# Antibody Fv variants against ribosomal protein bS6

The target is small ribosomal subunit protein bS6 from Clostridia.

Target sequence: MRKYETIFILNPSFDEETVKANIEKFKGVIENGGGTVENVDFWGKRKLAYEISKVSEGFYTLVNFTANPELPRELDRIFRITDGVIRHIIVNEQV

Starting design: VH: QVQLVQSGAEVKKPGSSVKVSCKASGGIFRFYSYHWVRQAPGQGLEWMGIILPLYDLANYNQRFKGRVTITADESTSTAYMELSSLRSEDTAVYYCARRDKFSKIYKGFDVWGQGTLVTVSS VL: DIVMTQTPLSLSVTPGQPASISCRSSQSLVRIYGSKSLHWYLQKPGQSPQLLIYEISNRASGVPDRFSGSGSGTDFTLKISRVEAEDVGVYYCMQRQQLPVTFGQGTKLEIK

Predicted complex (target, then binder):
């Protein structure tokens, strides 16, 4: 089991119920894939500089989880095909 | 042993800026979020902002309206808070605090710095 | 912003007697995902705040069992079954469900 963090940004036009449903979906992907959600930080709707020179408005959510290395690949795939995920990153925090 | 050690007290004039440092020891710096919280004399706690050093990503309480900048230097394991356009109302003790992003036990701020008194007087 | 409201703001207690502090949030503190996002801190005189109770009801490491937390939705309570002299200080509730992080106004506990 390895430590991961993901940040995903949802469409700023989503209502609260849609935001909640998407966050529960991604938590479910982690848990059903044998991972453990350690922490979820919901930052709400923000317009932040993310990476050098990039500014993204949307609903920012940070999730810390532990999983086997296969799970982050599946999570990445699901982010890429989920309508309304405008940006995401998954980082391995193992040193 | 985990510690957050802050820079010393400062006396500033209105309109100037202050930059407070917070040096972390114990654990891997980028695995924590670092927060700044201030406390005016005789008053409660006010959250100023967060930094995630891994991403160089900060978020601020809008009450400060662009006057606060929070940064981190992983090479020195140090977080910084800079508050500009100082007013007498900014006289306060400024705390840094951290949260372990993976702790099952500590969902709040588990380690706090000793505080840095900033006095703004004309 | 989620507003956190504590009552009372000041409490004077005879040693050995119970104390109760209430915290109300302007929005429900059910994290979107069932997490419990309410925490309690104690700031003893001249010290930095320290975590007392996390996730409504869990005692932080080293916190005596005379401290307990409870609540749900918008209403939360910290109880001290028997107040001791070392319990003097200011108690804060805090929410971290969403940014900005917000604290209650604080409850100053004193010994009669």
């Amino acid at each position: 089991m390895r430590k991961y963090e993901t940040i995903f940004i949802l469409n700023p036009s989503f209502d609260e119920e849609t935001v909640k449903a998407n966050i529960e979906k991604f938590k479910g992907v982690i848990e059903n894939g044998g991972g453990t959600v350690e922490n979820v930080d919901f930052w709400g709707k923000r317009k932040l500089a993310y990476e050098i020179s990039k500014v993204s408005e949307g609903f920012y959510t940070l999730v810390n989880f532990t999983a086997n290395p296969e799970l982050p690949r599946e999570l990445d795939r699901i982010f890429r095909i989920t309508d309304g995920v405008i940006r995401h990153i998954i980082v391995n925090e193992q040193v | 042993q985990v510690q957050l050690v802050q820079s010393g007290a400062e006396v500033k004039k209105p309109g100037s800026s202050v930059k407070v440092s917070c040096k972390a020891s114990g654990g891997i710096f980028r695995f924590y979020s670092y927060h700044w919280v201030r406390q005016a004399p005789g008053q409660g706690l006010e959250w100023m902002g967060i930094i995630l050093p891994l991403y160089d990503l900060a978020n601020y309480n809008q009450r400060f309206k662009g006057r606060v900048t929070i940064t981190a230097d992983e090479s020195t394991s140090t977080a910084y808070m800079e508050l500009s356009s100082l007013r007498s109302e900014d006289t306060a003790v400024y705390y840094c605090a951290r949260r372990d992003k993976f702790s099952k036990i500590y969902k709040g701020f588990d380690v706090w710095g000793q505080g840095t008194l900033v006095t703004v007087s004309s | 912003d989620i507003v956190m409201t504590q009552t009372p703001l000041s409490l004077s207690v005879t040693p050995g007697q119970p104390a109760s502090i209430s915290c109300r949030s302007s929005q429900s503190l059910v994290r979107i995902y069932g997490s419990k996002s309410l925490h309690w801190y104690l700031q003893k005189p001249g010290q930095s705040p320290q975590l007392l109770i996390y996730e409504i009801s869990n005692r932080a490491s080293g916190v005596p069992d005379r401290f307990s937390g409870s609540g749900s939705g918008t209403d939360f309570t910290l109880k001290i079954s028997r107040v001791e002299a070392e319990d003097v200080g200011v108690y804060y509730c805090m929410q971290r469900q969403q940014l900005p992080v917000t604290f209650g106004q604080g409850t100053k506990l004193e010994i009669k």

All structures and binding outcomes here are computed predictions, not measurements.

## Heavy Y55R

Heavy Tyr55 (numbered sequentially along its chain) sits in CDR-H2, hydrogen-bonding to target Glu5 and packing against Ile7, Ile89 and Val91. With arginine there, predicted binding is about the same, and the starting design stays. Arg55 keeps only the Ile89 and Val91 contacts, but a new hydrogen bond from heavy Arg30 to the target Glu93 backbone may compensate.

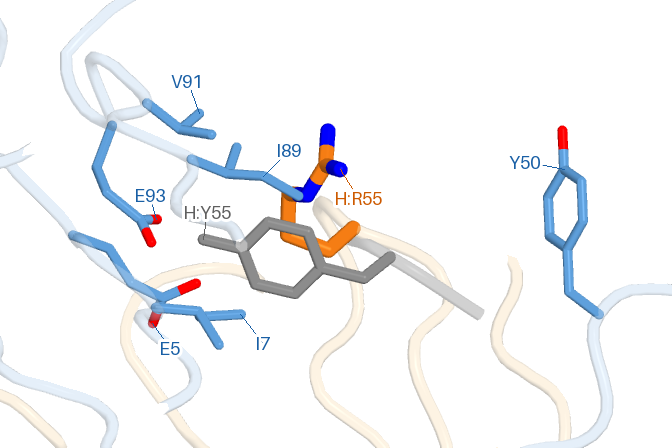
Heavy Y55R, with the old side chain gray, the new one orange, and target residues including Glu5, Ile89 and Val91 blue. Each close-up shows one of several predicted models, with close polar atoms joined by dashes; some don't hold up in repeat predictions, and the text doesn't count them.

## Light I32V

This swap shortens light Ile32 in CDR-L1, which touches target Lys20. The calculation has no preference, and isoleucine is retained. Valine still reaches Lys20, adds target Glu24 and bonds through its backbone to Lys27, suggesting that these extra contacts count for little.

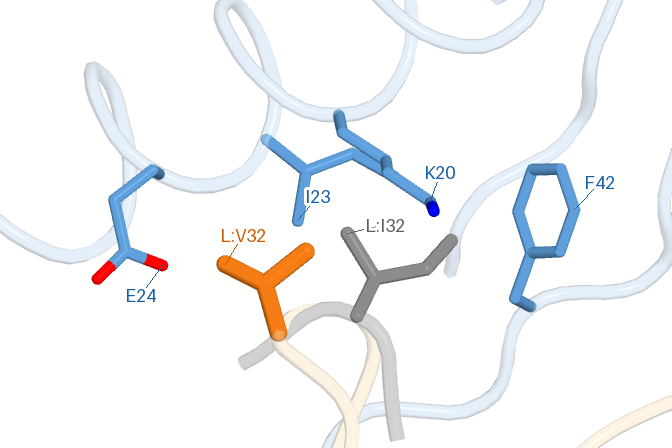
Light I32V beside target Lys20, Ile23 and Glu24.

## Heavy N59M

Methionine replaces heavy Asn59 of CDR-H2, which lies against target Trp43 and hydrogen-bonds to Arg46. The mutant is level with the start and is set aside. Methionine touches both residues without the hydrogen bond, so that bond appears dispensable.

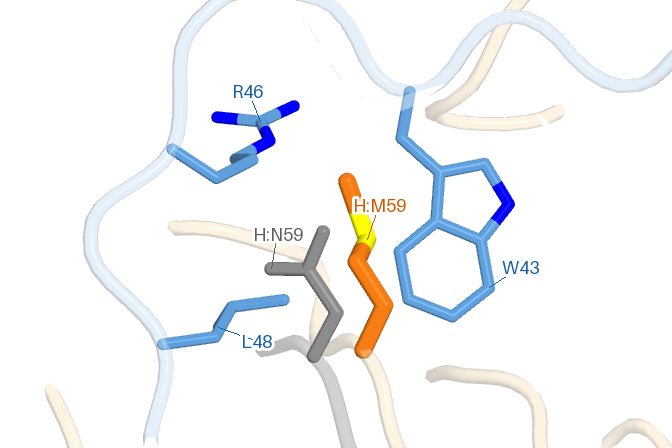
Heavy N59M with target Trp43, Arg46 and Leu48.

## Light L99M

Light Leu99 in CDR-L3 contacts target Trp43 and makes a backbone hydrogen bond to Arg46. Swapping it for methionine leaves predicted binding essentially unchanged, so leucine stays. Both contacts persist, joined by a backbone bond with target Phe42, and either hydrophobic side chain seems adequate.

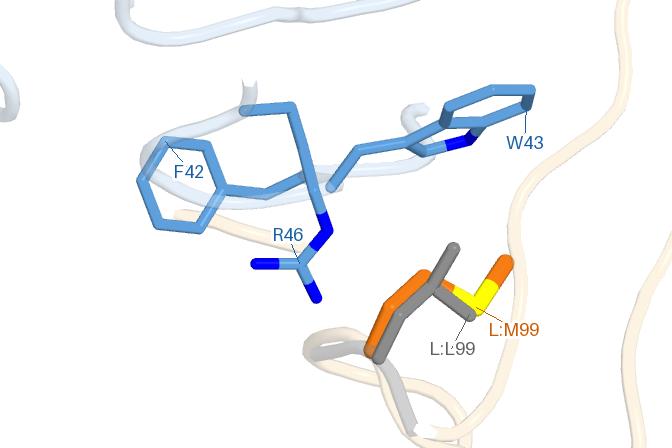
Light L99M near target Phe42, Trp43 and Arg46.

## Heavy L52F

Heavy Leu52 in CDR-H2, nestled against target Trp43 and Leu62, becomes phenylalanine. This mutant is a poorer predicted binder and is dropped. It cannot be placed reliably on the target, perhaps because the rigid ring is too bulky for the space beside Trp43.

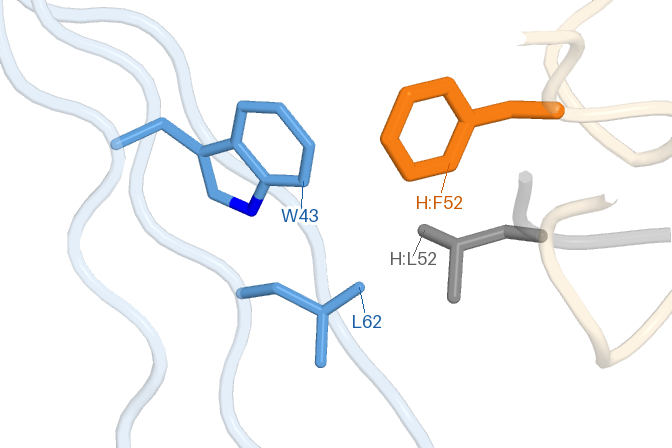
Heavy L52F with target Trp43 and Leu62.

## Light Q98E

Light Gln98 in CDR-L3 rests against target Phe42, and glutamate adds a negative charge at similar size. The modelled interface improves, making this the best design so far. Glu98 only grazes Phe42, while hydrogen bonds from heavy Asn59 to target Arg46 and from light Arg96 to target Asn39 disappear. The contacts do not explain the gain.

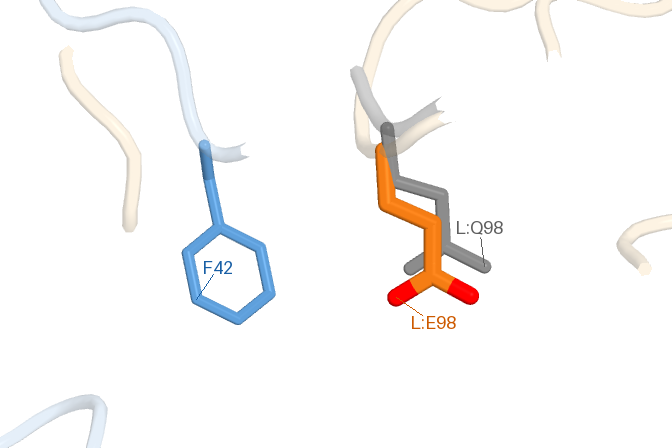
Light Q98E next to target Phe42.

## Heavy N59Q

Heavy Asn59, now simply packed against target Trp43 and Arg46, is lengthened to glutamine. The calculation disfavors the swap, and it is not kept. Gln59 touches only Trp43, although heavy Ile28 and Phe31 gain contact with target Val95. Since methionine is tolerated, the trouble may be a polar amide pushed farther out, more than length itself.

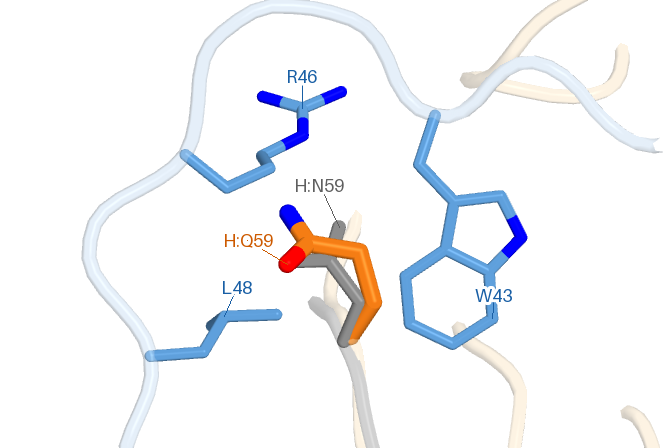
Heavy N59Q beside target Trp43, Arg46 and Leu48.

## Heavy K101R / light Y33F

Heavy Lys101 in CDR-H3, salt-bridged to target Glu5 and Glu93, becomes arginine. Light Tyr33 in CDR-L1, which contacts target Lys20, Ile23 and Phe42, becomes phenylalanine. The double mutant is predicted to bind more tightly, and both swaps are carried forward.

Arg101 keeps the Glu5 bridge and bonds through its backbone to target Asn64, while neighboring heavy Phe102 gains a backbone bond to target Lys3. Phe33 lies on target Ile23 and Val40, a nonpolar patch that plausibly suits a ring without a hydroxyl. Neither swap can be credited alone.

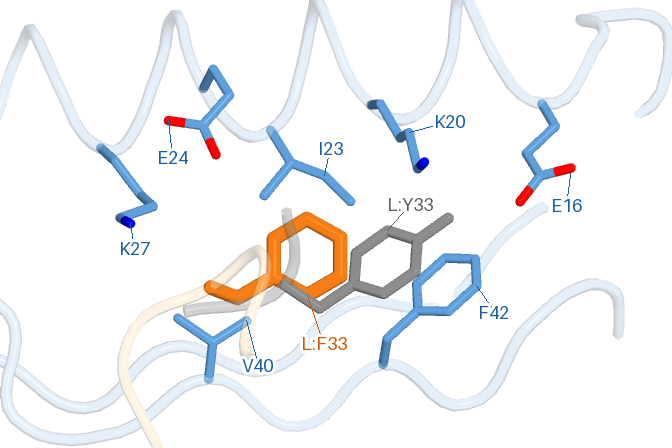
Light Y33F among target residues including Lys20, Ile23, Val40 and Phe42.

## Heavy K107F

Phenylalanine replaces heavy Lys107 of CDR-H3, which hydrogen-bonds to the backbone of target Glu38. The result is far inferior by the score and is discarded. The ring rests on target Asn39 instead, and heavy Arg30 loses a bond to the target Val95 backbone. A bulky, uncharged group probably suits this acidic, polar stretch less well than lysine.

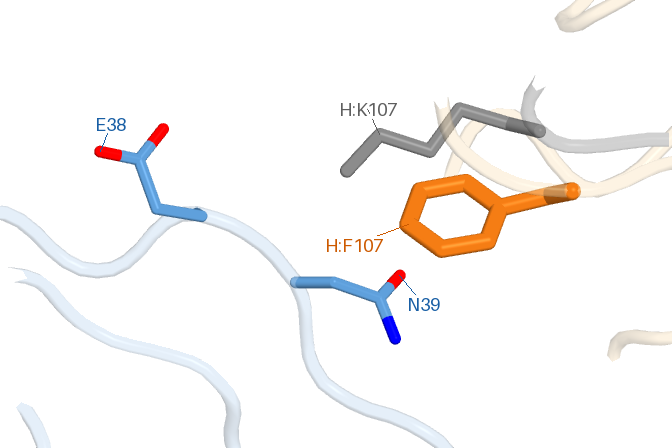
Heavy K107F with target Glu38 and Asn39.

## Heavy L52K

Heavy Leu52, still against target Trp43, is swapped for lysine. The modelled interface deteriorates sharply, and leucine remains. No dependable binding geometry emerges, possibly reflecting the cost of burying a charge in a hydrophobic contact.

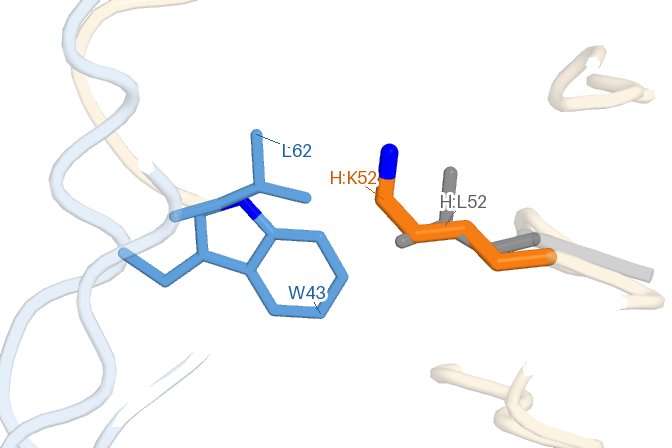
Heavy L52K near target Trp43 and Leu62.

## Heavy L57N

Heavy Leu57 in CDR-H2 sits among target Trp43, Leu48 and Tyr50. With asparagine in its place, the mutant is predicted to bind much more weakly and is rejected. Its contacts are too uncertain to read, but a small amide is likely a poor substitute for leucine in this nonpolar cluster.

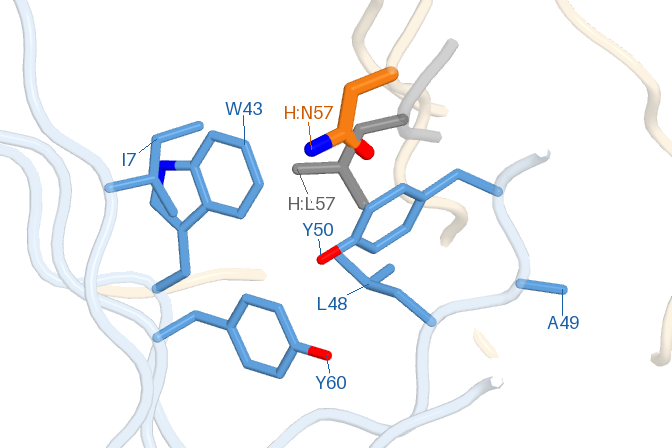
Heavy L57N with target residues including Trp43, Leu48 and Tyr50.

## Heavy F31N

Heavy Phe31 in CDR-H1, which leans on Glu93 in the target's C-terminal tail, becomes asparagine. This is a better predicted binder and becomes the best design so far.

Asn31 touches target Gln94 and hydrogen-bonds to its backbone. Heavy Ile28 and Leu54 also reach Gln94, and Ile28 meets target Val95. The smaller polar residue may let the tail settle against the heavy chain. Heavy Arg30 and Lys107 lose their bonds to the target backbone, so those losses alone are unlikely to explain the K107F result.

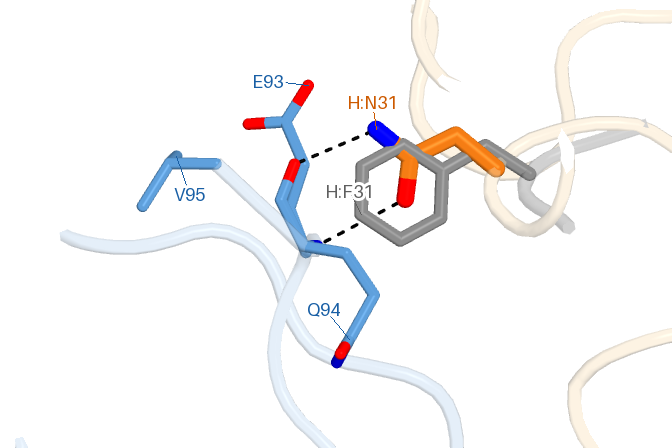
Heavy F31N beside target Glu93, Gln94 and Val95.

## Light E98Q

Light Glu98, in only glancing contact with target Phe42, reverts to glutamine. The two versions are comparable by the score, and glutamate stays. Gln98 makes no lasting target contact, while heavy Lys104 gains a salt bridge to target Glu38. The earlier advantage of glutamate may depend on the surrounding sequence.

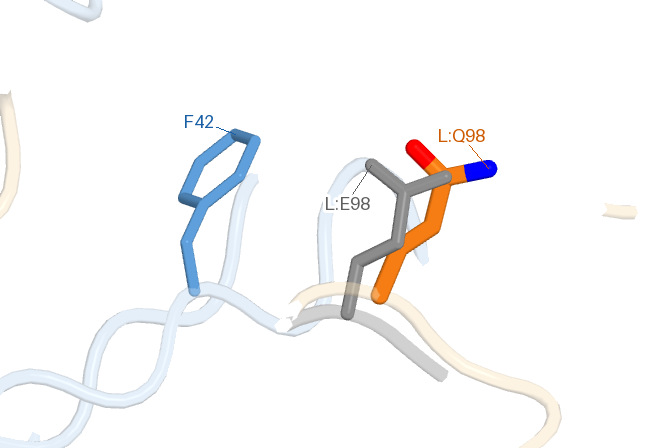
Light E98Q with target Phe42.

## Heavy L52S/N59Y

In CDR-H2, heavy Leu52 becomes serine and heavy Asn59 becomes tyrosine. Both original residues touch target Trp43, and Asn59 now also meets Leu48. The pair is strongly disfavored by the calculation and is not adopted. The binding arrangement is unresolved; lost hydrophobic contact at 52, crowding at 59, or both could be responsible.

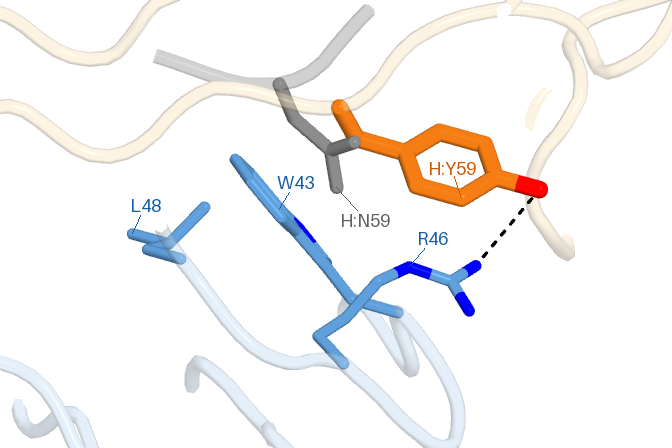
Heavy N59Y near target Trp43, Arg46 and Leu48.

## Heavy F102L / light L99N

Leucine replaces heavy Phe102 of CDR-H3, which spans target Lys3, Tyr4, Glu5, Asn92 and Glu93. Asparagine replaces light Leu99, which contacts target Trp43. The mutant is a far poorer predicted binder, and neither swap is kept. No trustworthy complex is obtained. Both swaps remove nonpolar surface, a plausible cause, but their effects cannot be separated.

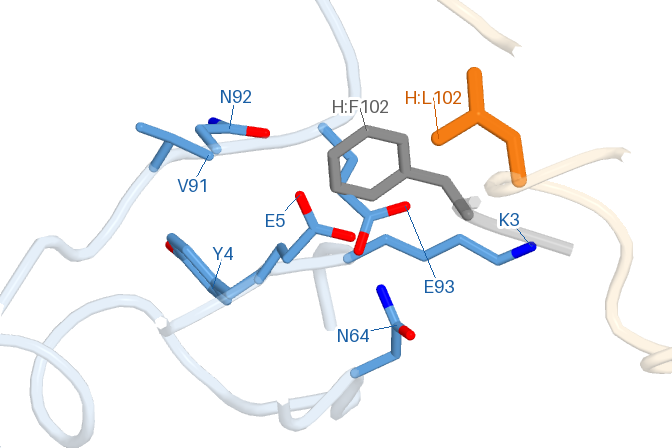
Heavy F102L among target residues including Lys3, Tyr4, Glu5 and Glu93.

## Final design

The overall best design carries heavy F31N/K101R and light Y33F/Q98E, and is a far better predicted binder than the start.

Final sequence: VH: QVQLVQSGAEVKKPGSSVKVSCKASGGIFRNYSYHWVRQAPGQGLEWMGIILPLYDLANYNQRFKGRVTITADESTSTAYMELSSLRSEDTAVYYCARRDRFSKIYKGFDVWGQGTLVTVSS VL: DIVMTQTPLSLSVTPGQPASISCRSSQSLVRIFGSKSLHWYLQKPGQSPQLLIYEISNRASGVPDRFSGSGSGTDFTLKISRVEAEDVGVYYCMQRQELPVTFGQGTKLEIK

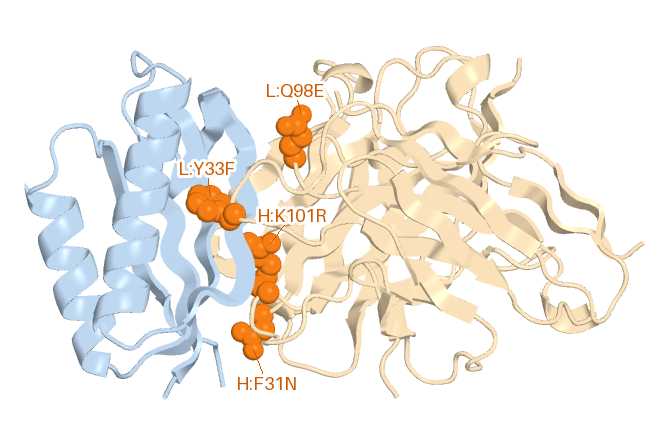
The final complex, with the target pale blue, the binder pale orange, and side chains that differ from the start as orange spheres.

## What the predictions favor

The predictions favor a hydrophobic collar around target Trp43, built from heavy Ile50, Leu52 and Leu57 and light Leu99. Leucine is preferred over every alternative tried at heavy 52 and 57, while methionine is tolerated at light 99 and nearby heavy 59.

Alongside, the target's acidic strands are met by positive side chains: heavy Arg99, heavy Arg101 and light Arg96 pair with target Asp41, and Arg101 also with Glu5. Heavy Phe102 covers the target's first strand, and light Phe33 meets target Ile23 and Val40, although these rings and Arg101 are tested only in paired swaps. At the target's tail, a small hydrogen-bonding asparagine is favored over phenylalanine at heavy 31.

On the heavy chain, the calculation argues against an aromatic ring or positive charge at 52, a small polar residue at 57, glutamine at 59, and phenylalanine in place of lysine at 107.